# Side-chain changes in a nanobody against a DUF2285 domain-containing protein

The nanobody covers a mostly helical surface of a DUF2285 domain-containing protein from Alphaproteobacteria, where small residues lie among aromatic and charged ones, bordered by acidic loops. No experimental measurements are used: all structures and binding effects are computational predictions.

Target sequence: MTDYDRQHLKLYARLLDAEADDAPLADIVKILFGIDADAEPERAHKLHAGHLGRAHWMAENGYRNLIAG

Starting nanobody: QVQLVESGGGLVQAGGSLRLSCTASGRTSSVHVVAWFRQAPGKEREFLATVYWGGGRTYYMDSVKGRFTISRDKGKNTVYLQMDSLKPEDTAVYYCTAHDYGSIDDEYWGQGTQVTVSS

The two are predicted to dock like this:
Amino acid sequence: MTDYDRQHLKLYARLLDAEADDAPLADIVKILFGIDADAEPERAHKLHAGHLGRAHWMAENGYRNLIAG
Amino acid sequence: QVQLVESGGGLVQAGGSLRLSCTASGRTSSVHVVAWFRQAPGKEREFLATVYWGGGRTYYMDSVKGRFTISRDKGKNTVYLQMDSLKPEDTAVYYCTAHDYGSIDDEYWGQGTQVTVSS
């Protein structure tokens, strides 16, 4: 687990909760990254995909209690 | 390392259909999400749709929702983009991309496949 991960545990938890709630991508990136997905769709995709992937990896590699709440 | 190869592009008349394929090879077990983009001449690259490996969840931009369908075949390491009701405005080079589970920034791109929609 990196220093970046320690500073973003809350973000990872919120991404996983939003996925579990089936929240629209546009809402997720607006709320969590401050990005309008219609105006910056590539950036919205990249930030969401990268951070969600990291959140899943952490949950599956022994860090679940830190991010699942 | 993951390599992506797109196929299925070509020339089609307006109103027609095409199915694009994106096949991953190499260290494919770490791929967690695949997306389709396109870029028309003189325009910025446009995100179209994504599919997540773990649950098959999909997301579409409004411009293609209802006309394009993204799907996956995990057994073949392949993602498809079914494109129906094609319009001349859909003319572009289509790219697939992939993200790894463990990396925020690692992104792989295919070389692209040309789709041309004639009137």

Numbering is sequential along each chain rather than following an antibody scheme. Each mutant is compared with the parent sequence, the best design up to that point.

## 1. G102F

The G102F variant is predicted to bind less tightly than the parent sequence and is set aside. In the parent, the backbone of CDR3 residue G102 hydrogen-bonds to target R54. The mutant cannot be placed reliably, so its contacts are unknown, but a phenyl ring may crowd this close approach.

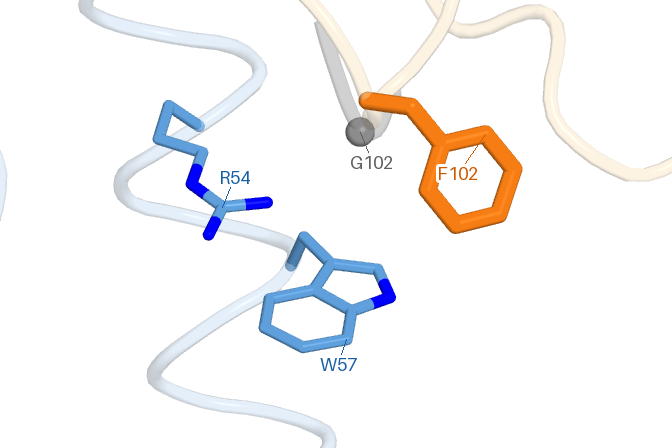
G102F beside target R54 and W57, with the old side chain gray, the new one orange and target residues blue. Throughout, dashed lines are the polar contacts of just the one model drawn; only those that persist from model to model count as bonds in the text.

## 2. G54S+R57S

Carrying G54S+R57S, the binder is predicted to bind better, and both CDR2 changes are kept. S54 rests against target E19, where glycine had no stable contact. R57's salt bridge to target D22 and hydrogen bonds to the E19 and A23 backbone give way to a backbone hydrogen bond from S57 to D22. Binder Y52 also reaches target I28, and binder Y59 bonds to the target A37 backbone. Small polar residues may seat the loop better, though neither change is tested alone.

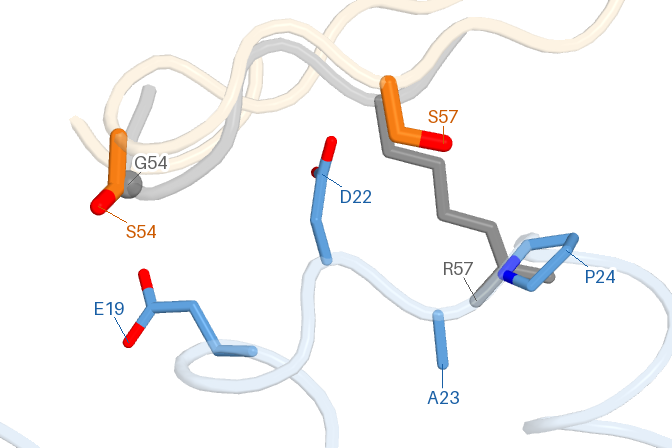
G54S+R57S near target E19, D22, A23 and P24, with the old binder laid onto the new pose.

## 3. S54G+G55A

In this binder, S54G+G55A sharply reduces predicted binding, and the parent sequence stands. Position 54 loses target E19, and position 55 loses its faint contact with target D22. Binder Y52 and Y59 also let go of target I28 and A37, respectively. Removing the serine, restricting a flexible glycine, or both may unseat CDR2.

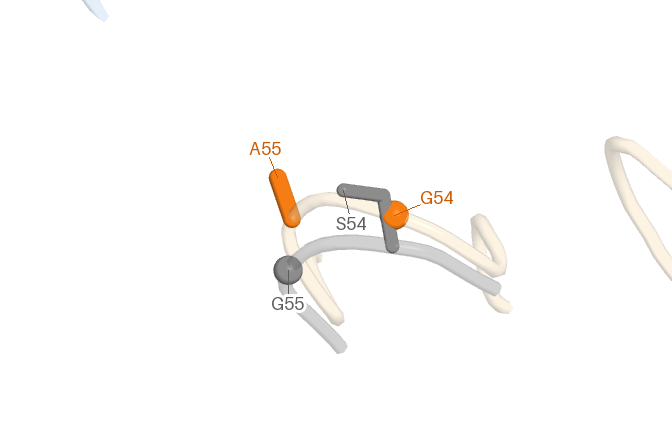
S54G+G55A with the old binder laid onto the new pose and no target residue close enough to draw.

## 4. Y59G

The predicted result of Y59G is much poorer binding, and it is discarded. Binder Y59 lies against target L25, A26 and A37 and hydrogen-bonds to the A37 backbone and to D38. The mutant has no dependable pose. Glycine probably leaves this nonpolar patch uncovered and may also loosen the binder's strand.

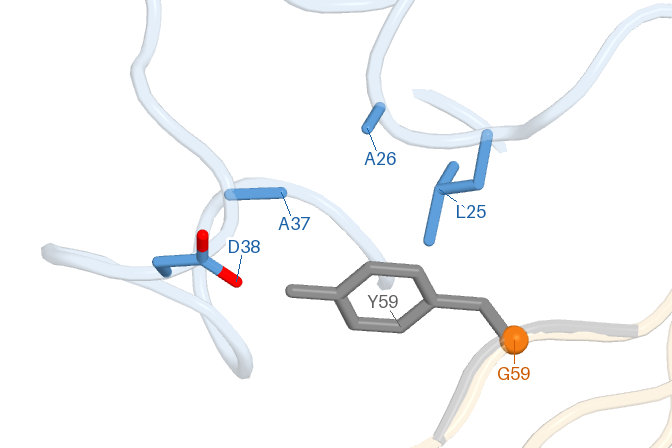
Y59G laid onto the earlier design's pose, beside target L25, A26, A37 and D38.

## 5. Y59W+S103P

Grafting Y59W+S103P onto the parent sequence loosens its modelled grip, so neither change is kept. W59 covers target L25, A37 and P41 without tyrosine's hydrogen bonds. P103 grazes target R54, whereas serine grazed G50. Its binder neighbours lose the G102 bond to target R54 and the I104 contact with target Y4. Proline may distort CDR3, although the larger ring at 59 could also contribute.

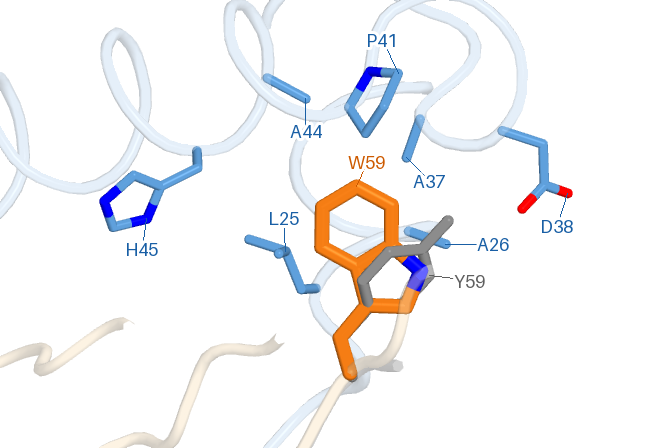
Y59W among target L25, A37, D38 and P41.

## 6. A35R+Y101F

Swapping in A35R+Y101F is expected to leave a much weaker binder, and the pair is dropped. In the parent sequence, A35 sits against target H45, while Y101 touches target H56 and W57 and hydrogen-bonds to E60. The mutant's placement is uncertain. Arginine may be too long for the space beside H45, and phenylalanine lacks the hydroxyl for E60, but these effects cannot be separated.

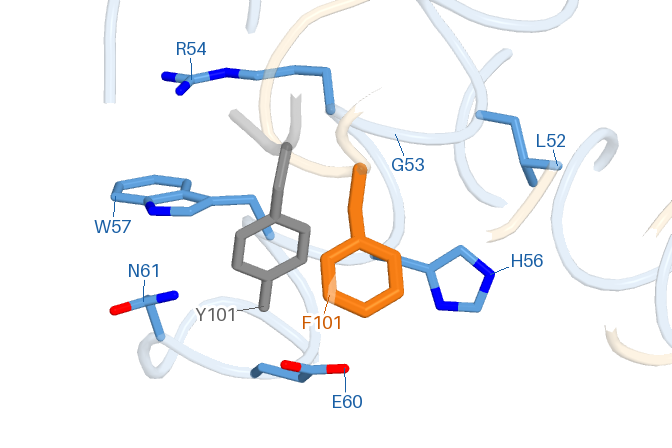
Y101F laid onto the earlier design's pose, near target H56, W57, E60 and N61.

## 7. T58K+D100A

The T58K+D100A variant is predicted to bind less tightly and is not retained. Neither position consistently touches the target before or after. Binder Y52 loses target I28, and binder Y59 loses target A37. Direct contacts do not explain the result; altered loop shape or the added positive charge might.

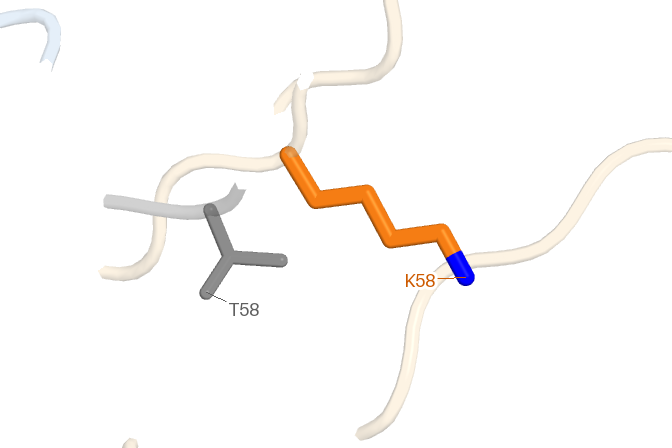
T58K, with no target residue close enough to draw.

## 8. G56R+H99M

Carrying G56R+H99M, the binder is computed to bind worse, leaving the parent sequence in place. M99 touches target A49 and G50 as histidine did, while R56 loses glycine's marginal contact with target D22. The pose shifts, separating binder A35 from target H45 and binder Y52 from target I28. Either change could drive the shift, and the added arginine finds no acidic partner on the target.

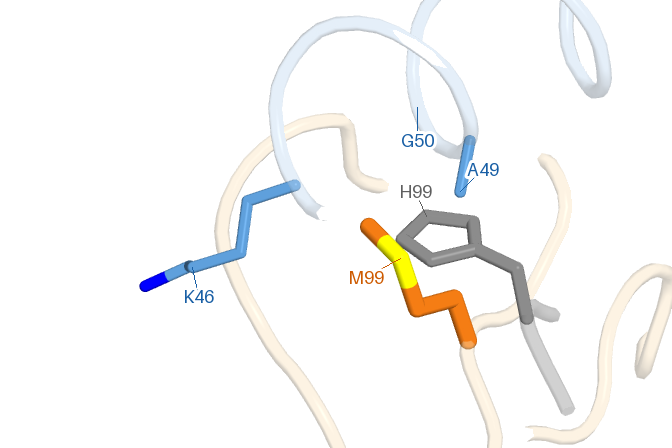
H99M beside target K46, A49 and G50.

## 9. S57P+G102N

In this binder, S57P+G102N greatly reduces predicted binding, and both changes are rejected. The parent's S57 and G102 make backbone hydrogen bonds to target D22 and R54, respectively, and no trustworthy pose emerges for the mutant. Proline has no backbone NH to donate, and asparagine adds bulk where phenylalanine was also unfavorable. Either could disturb a close backbone approach.

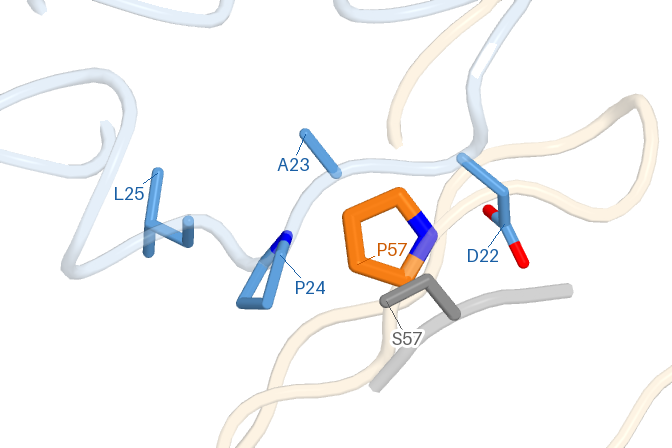
S57P laid onto the earlier design's pose, beside target D22, A23, P24 and L25.

## 10. S103L

For S103L, the prediction is much poorer binding, and the parent sequence is unchanged. Serine only brushes target G50, and leucine finds no lasting partner. Distant contacts disappear, including binder A35 with target H45 and binder Y52 with target I28. A small residue here may help CDR3 hold a shape that seats the whole binder.

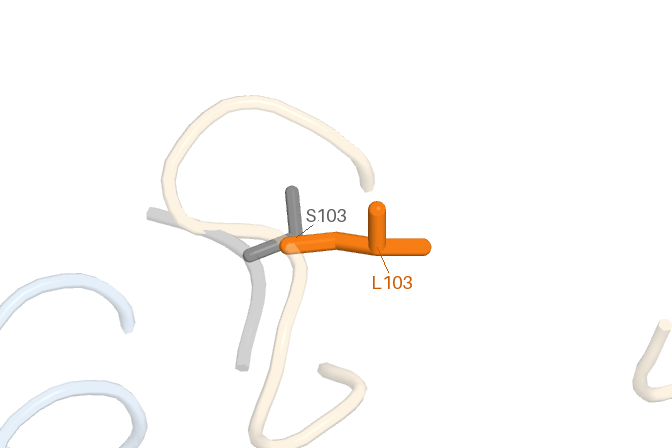
S103L, with no target residue near enough to be shown.

## 11. Y52R

Grafting Y52R onto the parent sequence greatly improves its predicted grip, and this mutant becomes the new parent. Tyrosine lay against target L25, I28 and H48. Arginine instead forms a salt bridge with target D22 and a hydrogen bond to the A23 backbone. Its long, positive side chain suits this acidic loop, which probably explains the gain. A potentially repulsive approach between binder D62 and target D38 also disappears.

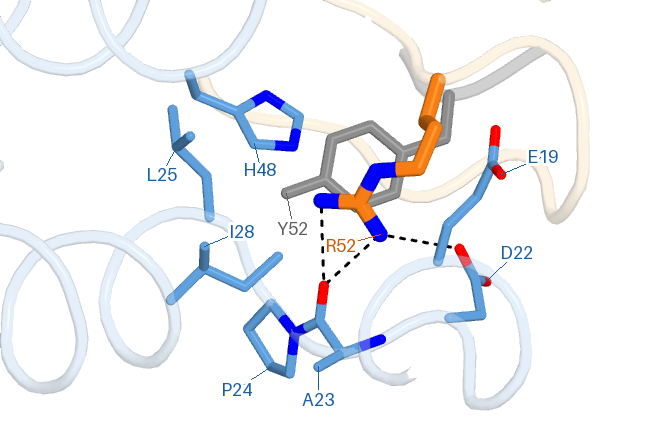
Y52R among target D22, A23, L25, I28 and H48.

## 12. G55P

Swapping in G55P is predicted to give a far weaker binder, so glycine stays. The slight contact with target D22 vanishes, binder T50 loses a hydrogen bond to target H45, and binder H32 moves from target H56 toward A49 and G53. Since the mutant containing G55A also fared badly, this turn may need backbone angles that favor glycine.

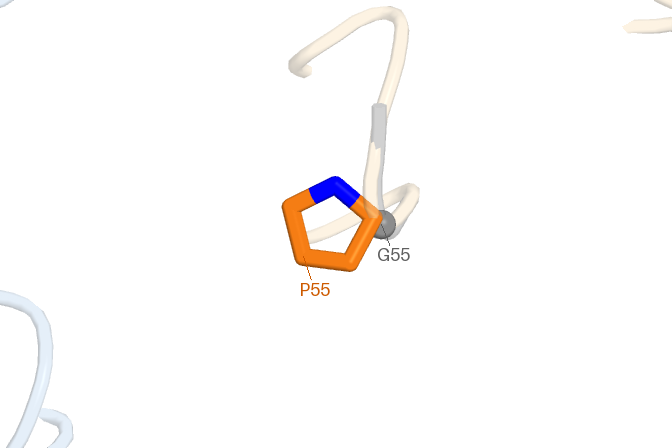
G55P with the old binder laid onto the new pose and no target residue within drawing range.

## 13. Y59F+E107Q

The Y59F+E107Q variant is predicted to bind more tightly, and both changes enter the parent sequence. F59 keeps the ring contacts with target L25, A37 and P41 while giving up hydrogen bonds to A37 and D38. Q107, like glutamate, only skims target K46. Binder H32, R52 and Y101 gain contacts with target L52, H48 and N61, respectively. The ring at 59 thus seems to matter more than its hydroxyl, though removing the charge at 107 may contribute.

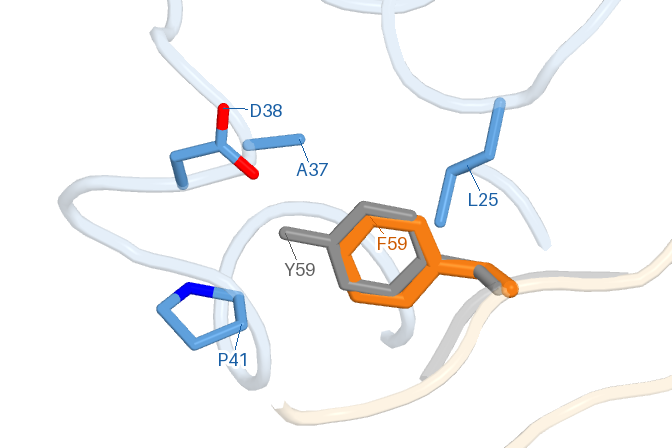
Y59F beside target L25, A37, D38 and P41.

## 14. V33A+F59Y

Carrying V33A+F59Y, the binder is expected to bind worse, and the pair is discarded. A33 scarcely reaches target A49, which valine covered. Y59 regains hydrogen bonds to target A37 and D38 but loses P41. The restored bonds evidently do not make up for the lost nonpolar contact, although the cost cannot be assigned to either change.

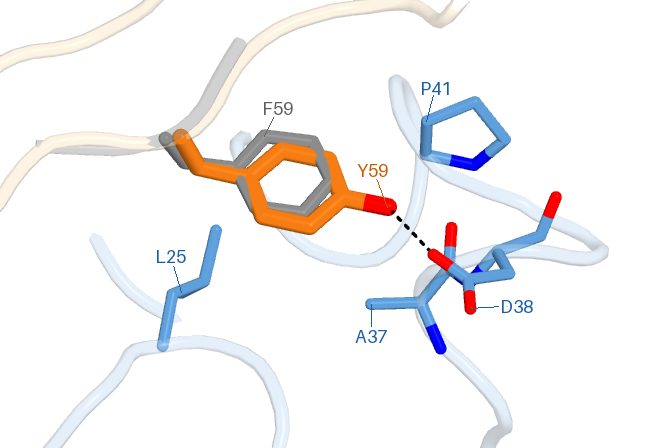
F59Y near target L25, A37, D38 and P41.

## 15. I104W

In this binder, I104W reduces predicted binding and is not adopted. Tryptophan keeps isoleucine's contacts with target Y4, G50, H51 and R54 and adds Y12, while binder Y101 loses its hydrogen bond to target N61. The wider contact brings no benefit, perhaps because the rigid ring fits less comfortably and displaces CDR3.

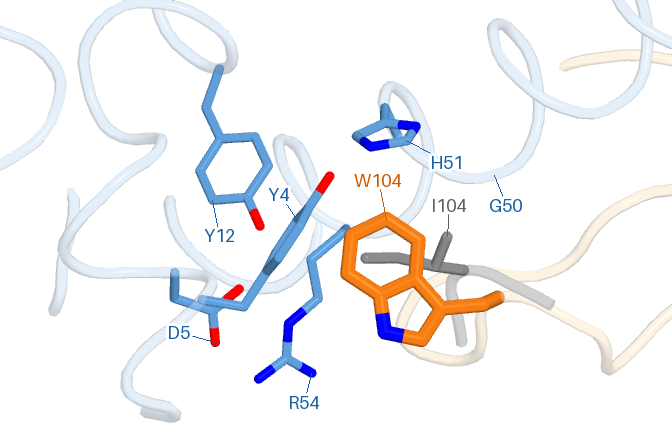
I104W among target Y4, Y12, G50, H51 and R54.

## 16. A35S+Y101N

The computed outcome of A35S+Y101N is poorer binding, so the parent sequence remains. S35 hydrogen-bonds to target H45, replacing alanine's nonpolar contact. N101 keeps a hydrogen bond to target E60 but loses W57 and N61. Losing the aromatic contact is a plausible cost, as is burying a hydroxyl at 35.

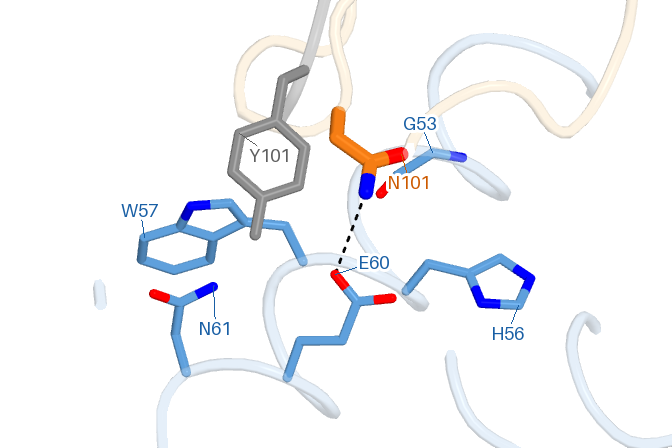
Y101N near target H56, W57, E60 and N61.

## 17. A35L+G56T

Grafting A35L+G56T onto the parent sequence loosens its predicted grip, and neither change is carried forward. L35 touches target H45 as alanine did, and T56 adds hydrogen bonds to target D22. Binder R52 leaves target H48 and settles against E19 and D22, while binder R45 nears the like-charged target K46. Crowding at 35 or strain in the CDR2 turn may outweigh the new bonds.

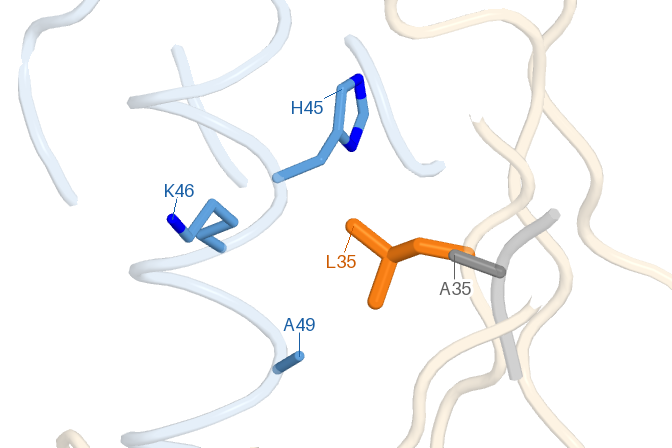
A35L beside target H45, K46 and A49.

## 18. V33L

Swapping in V33L is expected to yield a weaker binder, so valine is kept. Leucine extends beyond target A49 to L25, H48 and L52. However, binder R52, S54 and F47 lose target H48, E19 and E42, respectively. The longer side chain may intrude on the space R52 uses, disturbing the surrounding fit.

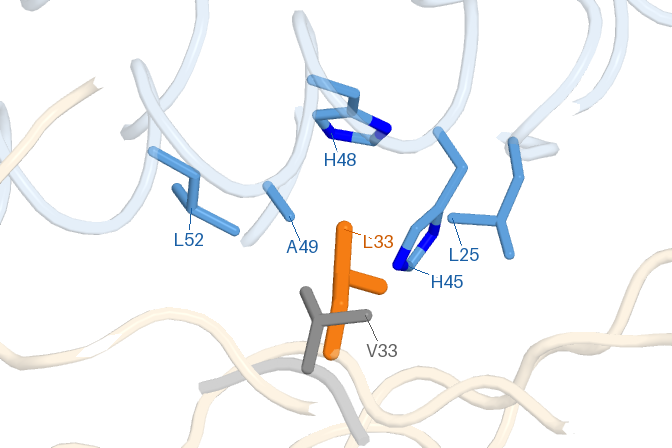
V33L among target L25, H48, A49 and L52.

## 19. S57N+I104K

The S57N+I104K variant is predicted to bind much less tightly and is rejected. N57 hydrogen-bonds to target E19 in place of serine's backbone bond to D22. K104 loses isoleucine's contacts with target Y4, G50, H51 and R54. A positive charge beside R54 and the vacated hydrophobic site are likely costs, though S57N may share responsibility.

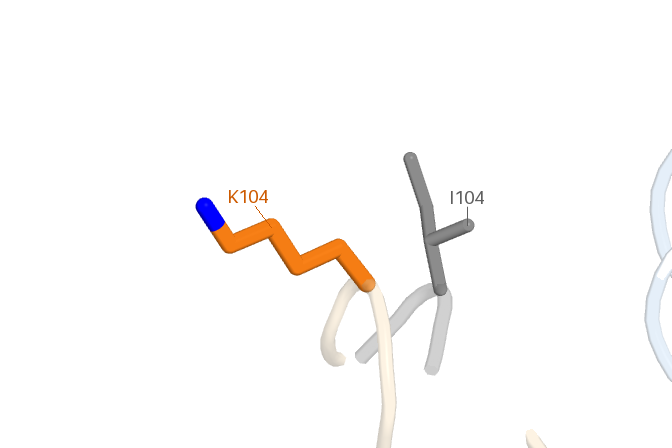
I104K with the old binder laid onto the new pose and no target residue close enough to show.

## Final design and the preferences of this surface

The best design is mutant 13, which carries Y52R+G54S+R57S+Y59F+E107Q. It is predicted to bind far better than the starting nanobody, with a confidently modelled interface.

Final sequence: QVQLVESGGGLVQAGGSLRLSCTASGRTSSVHVVAWFRQAPGKEREFLATVRWSGGSTFYMDSVKGRFTISRDKGKNTVYLQMDSLKPEDTAVYYCTAHDYGSIDDQYWGQGTQVTVSS

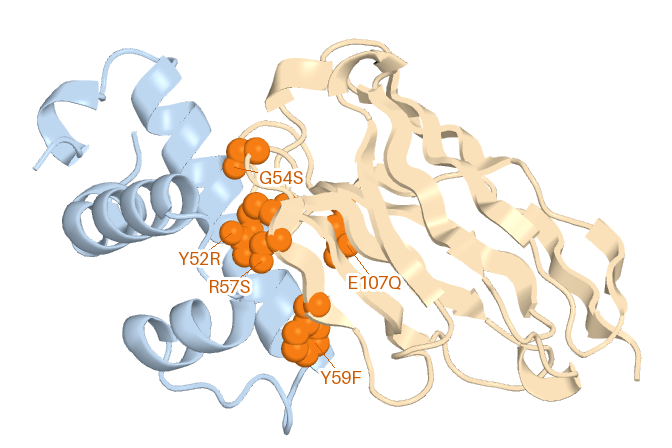
The final complex, with the target pale blue, the binder pale orange and side chains that differ from the start as orange spheres.

At the acidic loop, the predictions favor arginine at binder position 52, pairing with target D22 and the A23 backbone; this is the clearest individual gain. Serines at 54 and 57, favored as a pair, meet target E19 and D22. Position 59 calls for an aromatic ring over target L25, A37 and P41, with phenylalanine preferred when accompanied by Q107.

Along the helical face, the favored binder has compact V33 and A35 against target A49 and H45, flanked by framework F37 and F47 over target E42 and H45. In CDR3, it keeps Y101 against target W57, E60 and N61, G102 for the backbone bond to target R54, and hydrophobic I104 among target Y4, G50, H51 and R54.

The predictions argue against proline at binder position 55, glycine at 59, and added bulk at 33, 102, 103 or 104. Replacing A35 or G56, or placing lysine at 104, also looks unfavorable, although that evidence comes only from paired changes. On this surface, extra contacts often accompany weaker predicted binding when the neighbouring fit is disturbed.